Changing a nanobody against the UPF0212 protein ENP88_05795

The target is the UPF0212 protein ENP88_05795 from Archaeoglobi.

Target sequence: MPDYIVAVQVGWIVKKVKSVEDAIRIAIAEAGKKLSPDLSFVRINVGTLDCPKCGSTFKSAFLVSKTALVGLVLEMKVFNAQSKEHAERIAKREIGKRMPNIAIEVLDVKEI

Starting nanobody, numbered sequentially along the chain: EVQLVESGGGLVQAGGSLRLSCVASGIGVLLLDMAWYRQPPGNERDWVATITHRGTYYADSVKGRFTVSRDNAKNTLYLQMNSLEPEDTATYYCWDAIKEIWGQGTLVTVSS

Predicted complex (target, then binder):
């Protein structure tokens, strides 16, 4: 059975921060802690947003009144799945176990 | 580590077409938010096209002539360039916006 790489997006709330840069750093660290130790192999990056007028991409992070919302992209290798759909379900389930009450959106999946 | 390598550049007459490829190397690579930039001789790097989960976007100067696409089964980002003009002469770079990685570039020369 093939292995898959699954990318998901989660929204991460960081409280009591003064800058977007700090919020991103904290979000990555907190998400990493939630995934450790069983899912420490999952790669964590900040997601992007795009400007349709200028084509620029920028980091998915918003700061309002010392609370930030950070979009994180998690890339998880899923071993021996039956299909792309099965790999997606495994990734959502395993990440969801460690991140309760957080919506998880699948961005893409690829056989590897 | 992930590396991006562009290819498909060369000399082409005005009105002609080229397809550029950007191949990502590395284990478990997934192309998500990707872009093409170009640097004309003696000038700054300009945005050309972006592909994300949310859609595709183009600089006004290439809209209708260029098409960005990706094939994650082949770890490849493409730029189809039609109706080429001498002003399209540049070194073309691919960019992974999530991992913040540039390719090394491929030269396109459009002659009259």
């Amino acid at each position: 059975m093939p292995d898959y790489i699954v990318a998901v997006q989660v929204g991460w709330i960081v409280k009591k921060v003064k800058s977007v840069e700090d919020a991103i750093r904290i979000a990555i660290a907190e998400a990493g802690k939630k995934l450790s130790p069983d899912l420490s192999f999952v790669r964590i990056n900040v997601g992007t947003l795009d400007c349709p007028k200028c084509g620029s991409t920028f980091k998915s992070a918003f700061l309002v009144s010392k609370t930030a919302l950070v979009g994180l992209v998690l890339e998880m290798k899923v071993f021996n799945a039956q299909s792309k759909e099965h790999a997606e379900r495994i990734a959502k389930r395993e990440i969801g176990k460690r991140m309760p009450n957080i919506a998880i959106e699948v961005l893409d999946v690829k056989e590897i | 580590e992930v590396q991006l390598v562009e290819s498909g550049g060369g000399l082409v007459q005005a009105g002609g077409s080229l397809r550029l490829s950007c191949v990502a190397s590395g284990i478990g690579v997934l192309l998500l938010d990707m872009a093409w930039y170009r640097q004309p001789p003696g000038n700054e790097r300009d945005w050309v096209a972006t592909i994300t989960h949310r859609g595709t976007y183009y600089a006004d100067s290439v809209k209708g002539r260029f098409t960005v696409s990706r094939d994650n089964a082949k770890n490849t980002l493409y730029l189809q360039m039609n109706s080429l003009e001498p002003e399209d002469t540049a070194t073309y770079y691919c960019w992974d916006a999530i991992k913040e990685i540039w390719g090394q570039g491929t030269l396109v020369t459009v002659s009259s």

All structures and binding outcomes here are computed predictions, with nothing measured in a lab.

What does V29G + L32D + H53G do to the nanobody? Its V29 backbone hydrogen-bonds to target K110, while its L32 and H53 rest on target A7 and L107.

Result: The modelled interface deteriorates sharply, with no reliable binding position. Putting a charge beside A7 and removing the side chain on L107 plausibly costs nonpolar contact.

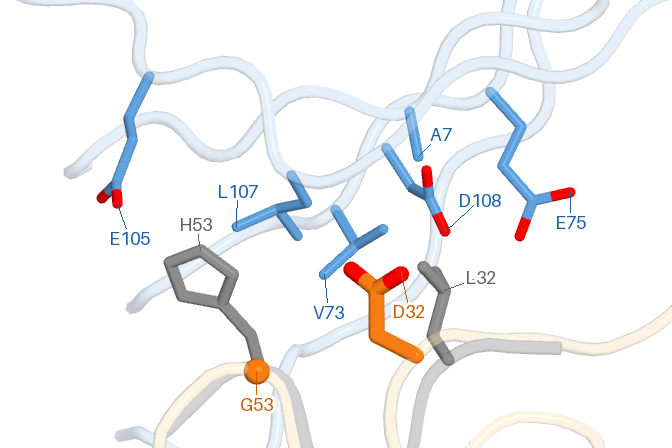
L32D + H53G overlaid on the earlier pose near target A7 and L107, with old side chains gray, new ones orange and target residues blue. Each close-up shows one of several predicted models, with close polar atoms joined by dashes; some don't hold up in repeat predictions, and the text doesn't count them.

How does I27L + L30Y + I98V fare? Binder I27 grazes target R43, L30 nestles among target I5, A7, D108 and K110, and I98 meets target N45.

Result: This is expected to be a much weaker binder, and its placement is uncertain. Tyrosine may fit poorly into leucine's space.

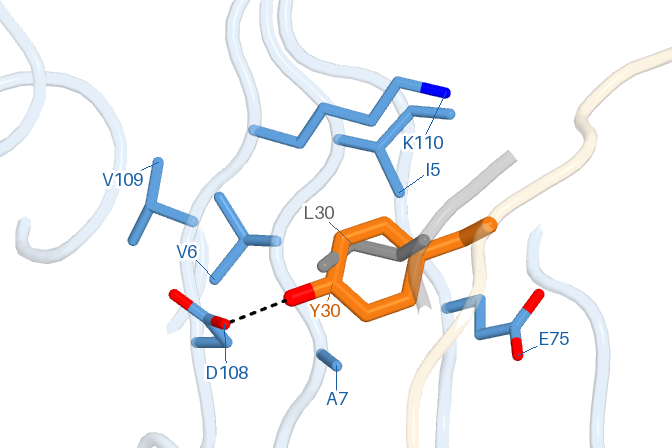
L30Y near target I5, A7, D108 and K110.

What about L30H + L32F + I98T? The binder's two leucines share target A7, and its I98 lies against target N45.

Result: It comes out far behind in the prediction, without a dependable pose. Two rings may crowd the surface around A7.

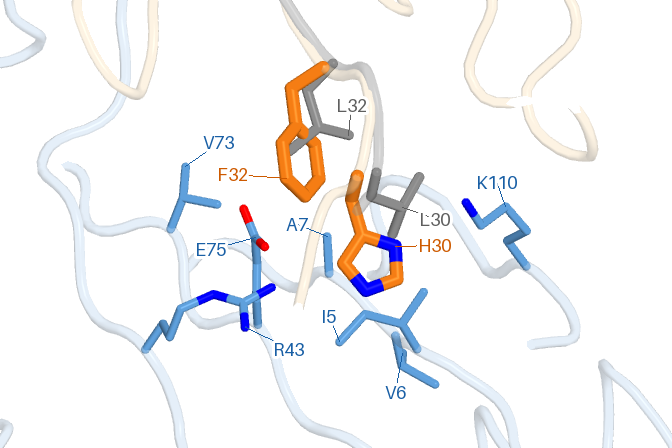
L30H + L32F overlaid on the earlier pose near target I5 and A7.

Where does L30G + T52Y + Y57R lead? Besides L30, this changes binder T52, which skims target D50, and Y57, which hydrogen-bonds to D50 and leans on target P52.

Result: The design is far inferior by the score and has no convincing placement. Arginine could pair with D50, but glycine gives up all of leucine's side-chain packing.

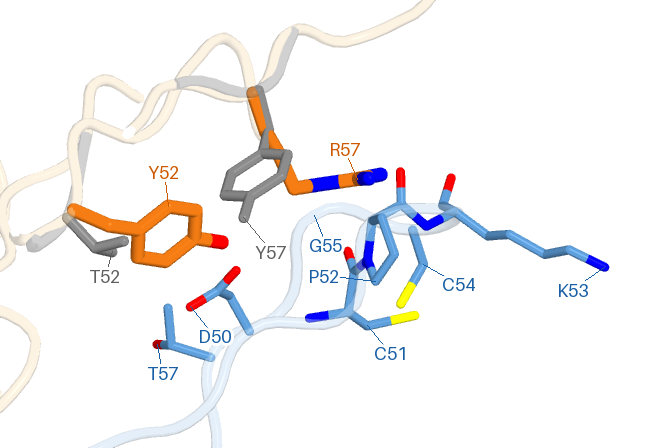
T52Y + Y57R overlaid on the earlier pose near target D50 and P52.

What happens with I27N + V29L + Y57I? Binder I27 brushes target R43, V29 bonds to target K110 through its backbone, and Y57 touches target D50 and P52.

Result: The prediction is about level, so the start remains the best design so far. Binder N27 makes no lasting contact, L29 keeps the backbone bond, and I57 rests on D50 without bonding to it. Tyrosine's hydrogen bond appears dispensable.

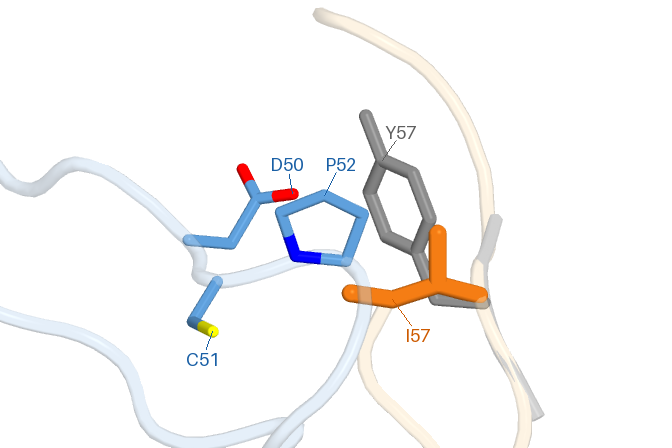
Y57I beside target D50 and P52.

What is the effect of L30I + L32A + K99R? The binder's leucines cover the patch around target A7, and its K99 forms a salt bridge with target E75.

Result: Predicted binding is much weaker, and no clear pose emerges. Since the charge is kept, the likelier problem is packing: isoleucine branches closer to the backbone than leucine, and alanine is shorter.

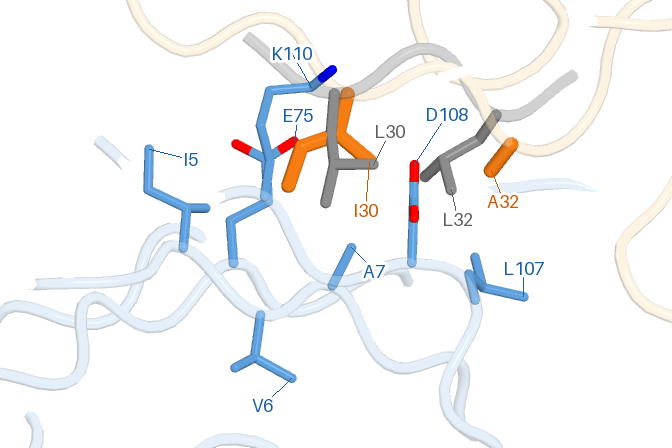
L30I + L32A near target I5, A7 and L107.

How does the model treat L30P + H53E? Binder L30 occupies the patch by target I5 and A7, and H53 lies on target L107.

Result: The modelled interface deteriorates badly, leaving the placement unresolved. Proline may distort the first binding loop, CDR1, and glutamate is an unlikely partner for leucine.

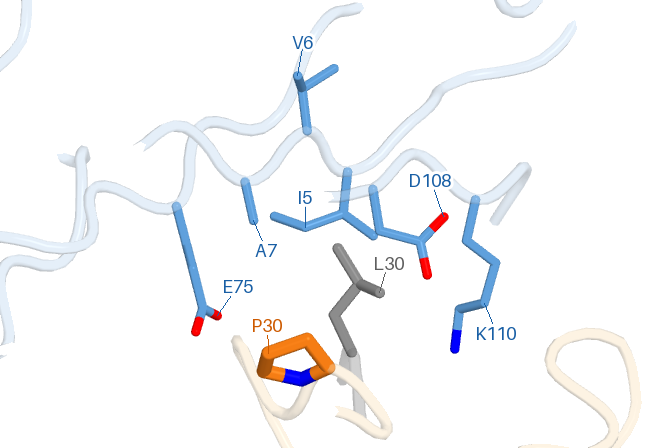
L30P overlaid on the earlier pose near target I5, A7 and K110.

And G28P + L30G? Binder G28 hydrogen-bonds through its backbone to target R43, close to where L30 meets target I5.

Result: This falls far behind in the prediction, with no trustworthy pose. Stiffening the loop while stripping away its leucine could undo both contacts.

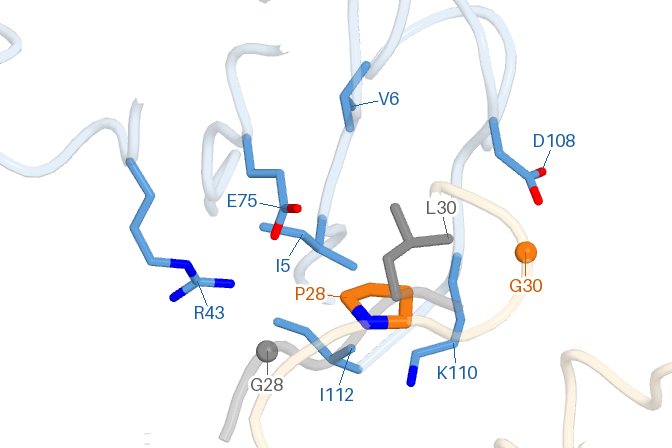
G28P + L30G overlaid on the earlier pose near target R43 and I5.

What comes of D33Y + T50F + Y57F? Binder D33 hydrogen-bonds to target T48, T50 lightly touches target G55 and T57, and Y57 bonds to target D50.

Result: The design is much inferior by the score and cannot be placed reliably. The earlier Y57I lost that hydroxyl without evident cost, so the new bulk at 33 and 50 is more suspect.

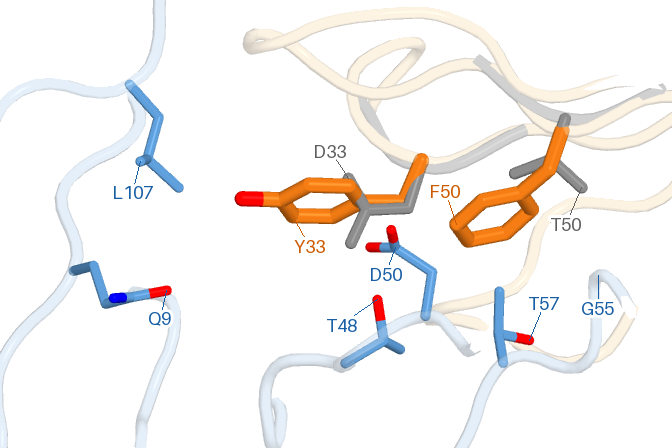
D33Y + T50F overlaid on the earlier pose near target T48, G55 and T57.

How about L30N + T52P + Y57R? Binder L30 sits against target I5 and A7, while T52 and Y57 lie by target D50.

Result: A far weaker binder is expected, again without a settled pose. Asparagine is near leucine's size but polar, which probably suits this patch poorly, though proline could also disturb CDR2.

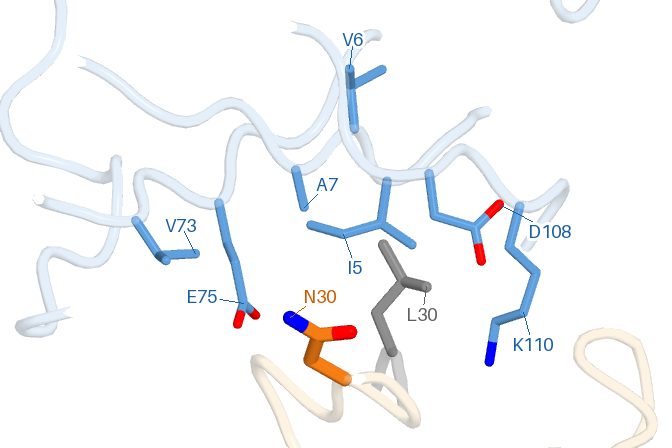
L30N overlaid on the earlier pose near target I5 and A7.

What does T50S + R54E + E100A bring? Binder R54 forms a salt bridge with target D50 and bonds to the backbone of target T48. Binder T50 grazes target G55 and T57, and E100 grazes target K59.

Result: The modelled interface deteriorates greatly, and the pose is uncertain. Reversing the charge at 54 likely turns attraction to D50 into repulsion.

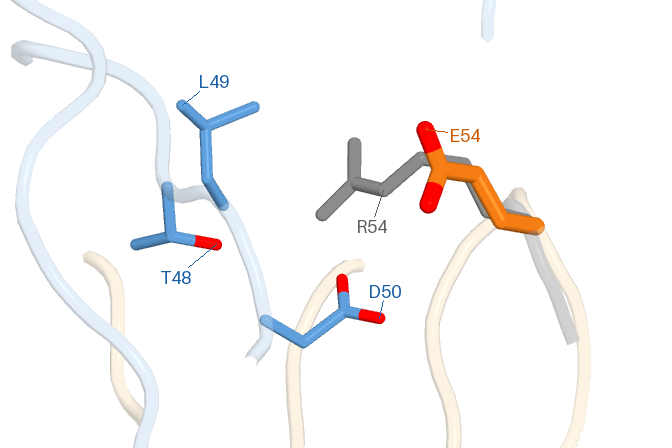
R54E overlaid on the earlier pose near target T48 and D50.

Does I27V + E100T matter? Binder I27 and E100 only skim target R43 and K59, respectively.

Result: The score is essentially unchanged, and the design is not kept. Binder V27 has no persistent contact, T100 still skims K59, and I98 gains contact with target G47. Both changed positions seem peripheral.

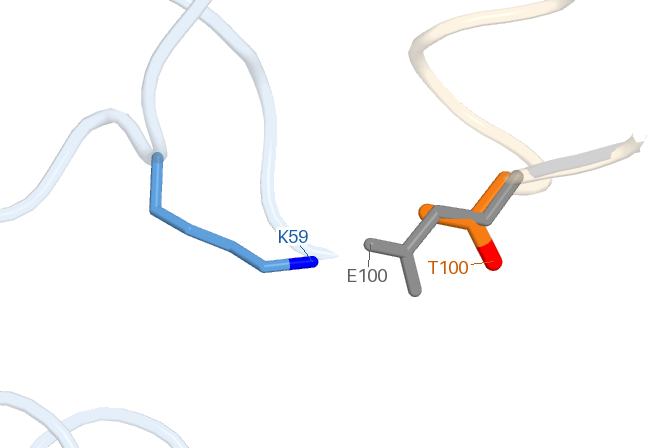
E100T beside target K59.

What follows from I27L + D33G? Binder I27 brushes target R43, and D33 hydrogen-bonds to target T48.

Result: The design comes out behind in the prediction. Neither new residue holds a contact, and binder N72 lets go of target K110, although binder T52 gains a hydrogen bond to target D50. Since position 27 has tolerated other changes, losing the T48 bond is the likelier cause.

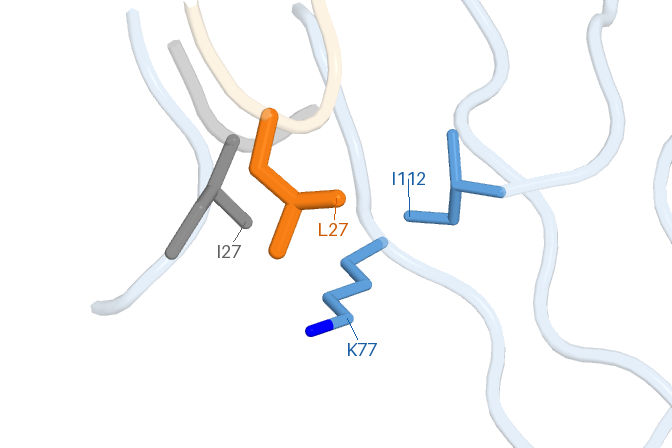
I27L near target K77 and I112.

How does G28K + D33L compare? The binder's G28 backbone bonds to target R43, and its D33 to target T48.

Result: It is far inferior by the score, with no credible placement. Leucine cannot supply the side-chain bond to T48, and lysine brings positive charge toward R43.

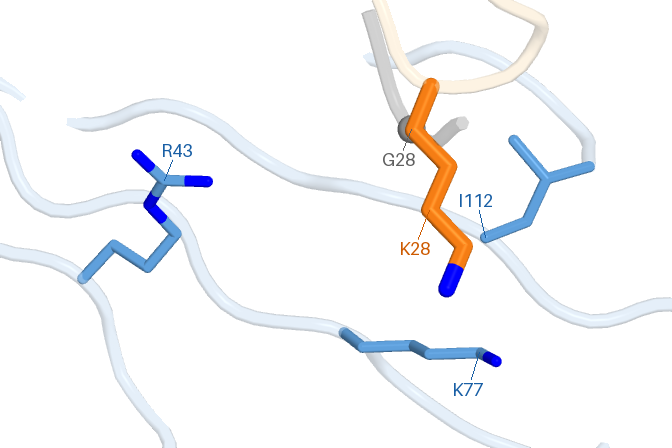
G28K near target R43, K77 and I112.

What about V29A + D33E? Binder V29 holds target K110 through its backbone, and D33 holds target T48 through a hydrogen bond.

Result: This is expected to be a weaker binder. A29 keeps its bond and E33 reaches both the side chain and backbone of T48, but hydrogen bonds from binder Y57 to target D50 and binder N72 to K110 disappear. The longer glutamate may shift the fit.

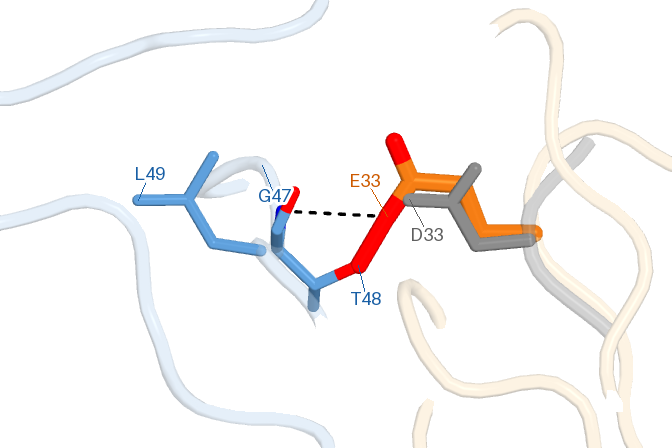
D33E beside target G47, T48 and L49.

What does D33N + T52H do? Binder D33 bonds to target T48, and T52 just reaches target D50.

Result: The modelled interface improves, making this the best design so far. N33 bonds to both T48 and D50, while H52 touches D50 only lightly. Binder W47 gains contact with target K53, though Y57 loses target D50 and A97 loses target T57. A neutral amide may suit the acidic neighborhood, but the two changes cannot be credited separately.

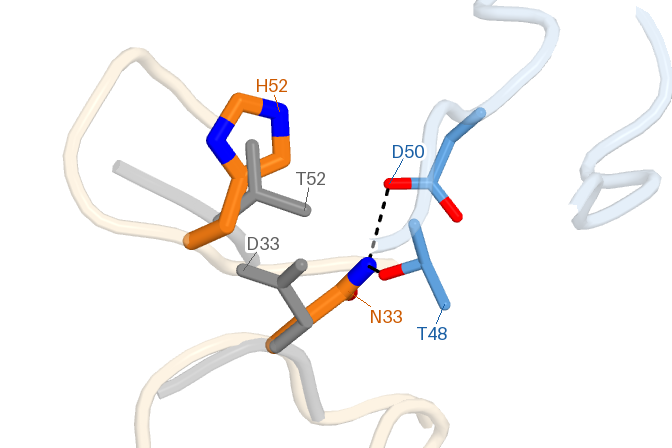
D33N + T52H beside target T48 and D50.

Building on that, how does G28Y + V29T + N33D fare? Binder G28 now grazes target I5, E75 and I112, the V29 backbone bonds to target K110, and N33 bonds to target T48 and D50.

Result: It comes out ahead in the prediction and becomes the best design so far. Y28 presses against target I5, R43 and E75 and hydrogen-bonds to the backbone of target F41. T29 bonds to K110, and binder T50 gains contact with D50. The restored D33 keeps T48 but sits near the like-charged D50. Tyrosine plausibly drives the gain by filling space that glycine left empty, though it is not tested alone.

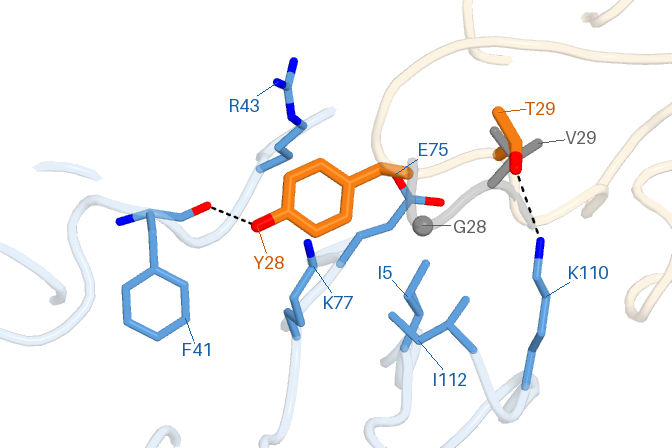
G28Y + V29T among target I5, F41, R43, E75 and K110.

What happens to this design with L30A + D33Y + Y57L? Binder L30 still fills the patch by target I5 and A7, D33 bonds to target T48, and Y57 rests on target P52.

Result: The modelled interface deteriorates severely, with no dependable pose. Alanine probably underfills the patch, and tyrosine may crowd T48.

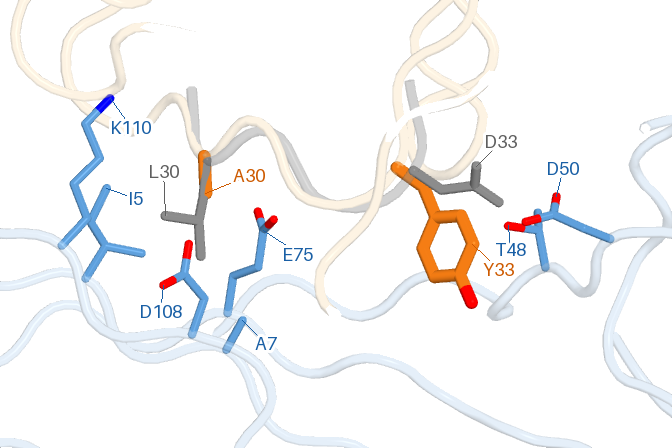
L30A + D33Y near target I5, A7, T48 and D50.

How does I27V + Y28R + Y58R turn out? Binder Y28 lies against target I5, R43 and E75 and bonds to target F41, while I27 and Y58 graze target R43 and P52, respectively.

Result: It is expected to be a much weaker binder. V27 settles against R43, but R28 only skims target I5 and I112, and R58 makes no stable contact. Binder T29 swaps target K110 for E75, and W47 loses target K53. Losing the ring's packing and hydrogen bond is a likely cause.

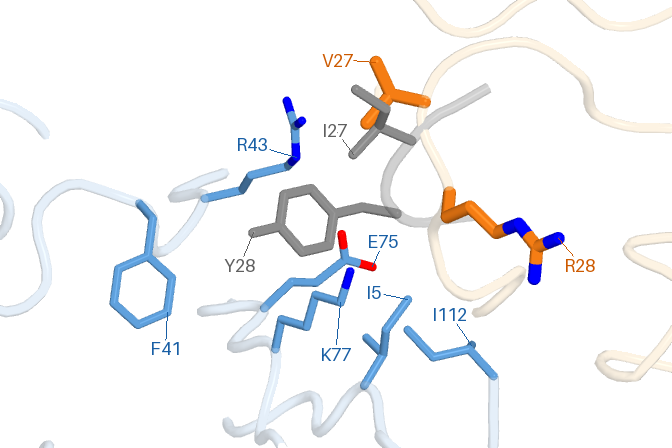
I27V + Y28R near target I5, F41, R43 and E75.

The best design overall carries G28Y + V29T + T52H. It is far superior to the start by the score, with a confidently predicted interface.

Final sequence: EVQLVESGGGLVQAGGSLRLSCVASGIYTLLLDMAWYRQPPGNERDWVATIHHRGTYYADSVKGRFTVSRDNAKNTLYLQMNSLEPEDTATYYCWDAIKEIWGQGTLVTVSS

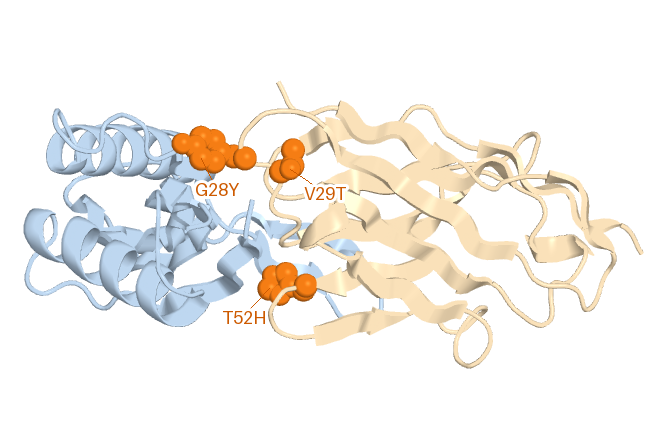
The final complex, with the target pale blue, the binder pale orange and side chains differing from the start as orange spheres.

So what does this target want? The predictions favor a CDR1 that covers the strand surface around target I5 and A7, with tyrosine at binder position 28 and leucines at 30 and 32. Every design replacing either leucine falls far behind, though always alongside other changes. Binder T29 and framework N75 hydrogen-bond to target K110, and N72 to target D108.

Near target T48, the predictions favor a short hydrogen-bonding residue at binder position 33, aspartate or asparagine, and histidine at 52, which bonds to the T48 backbone in the final model. They also favor keeping binder H53 on target L107, I98 on target N45 and T48, and W47 on target K53, C54 and G55. Positive side chains at binder 54 and 99 finish paired with target E105 and E75.

Binder positions 27 and 100 look more forgiving. The changes to avoid, by these predictions, are replacing the leucines, putting proline or a positive charge at 28, making 33 larger or removing its side chain, and placing an acid at 53 or 54.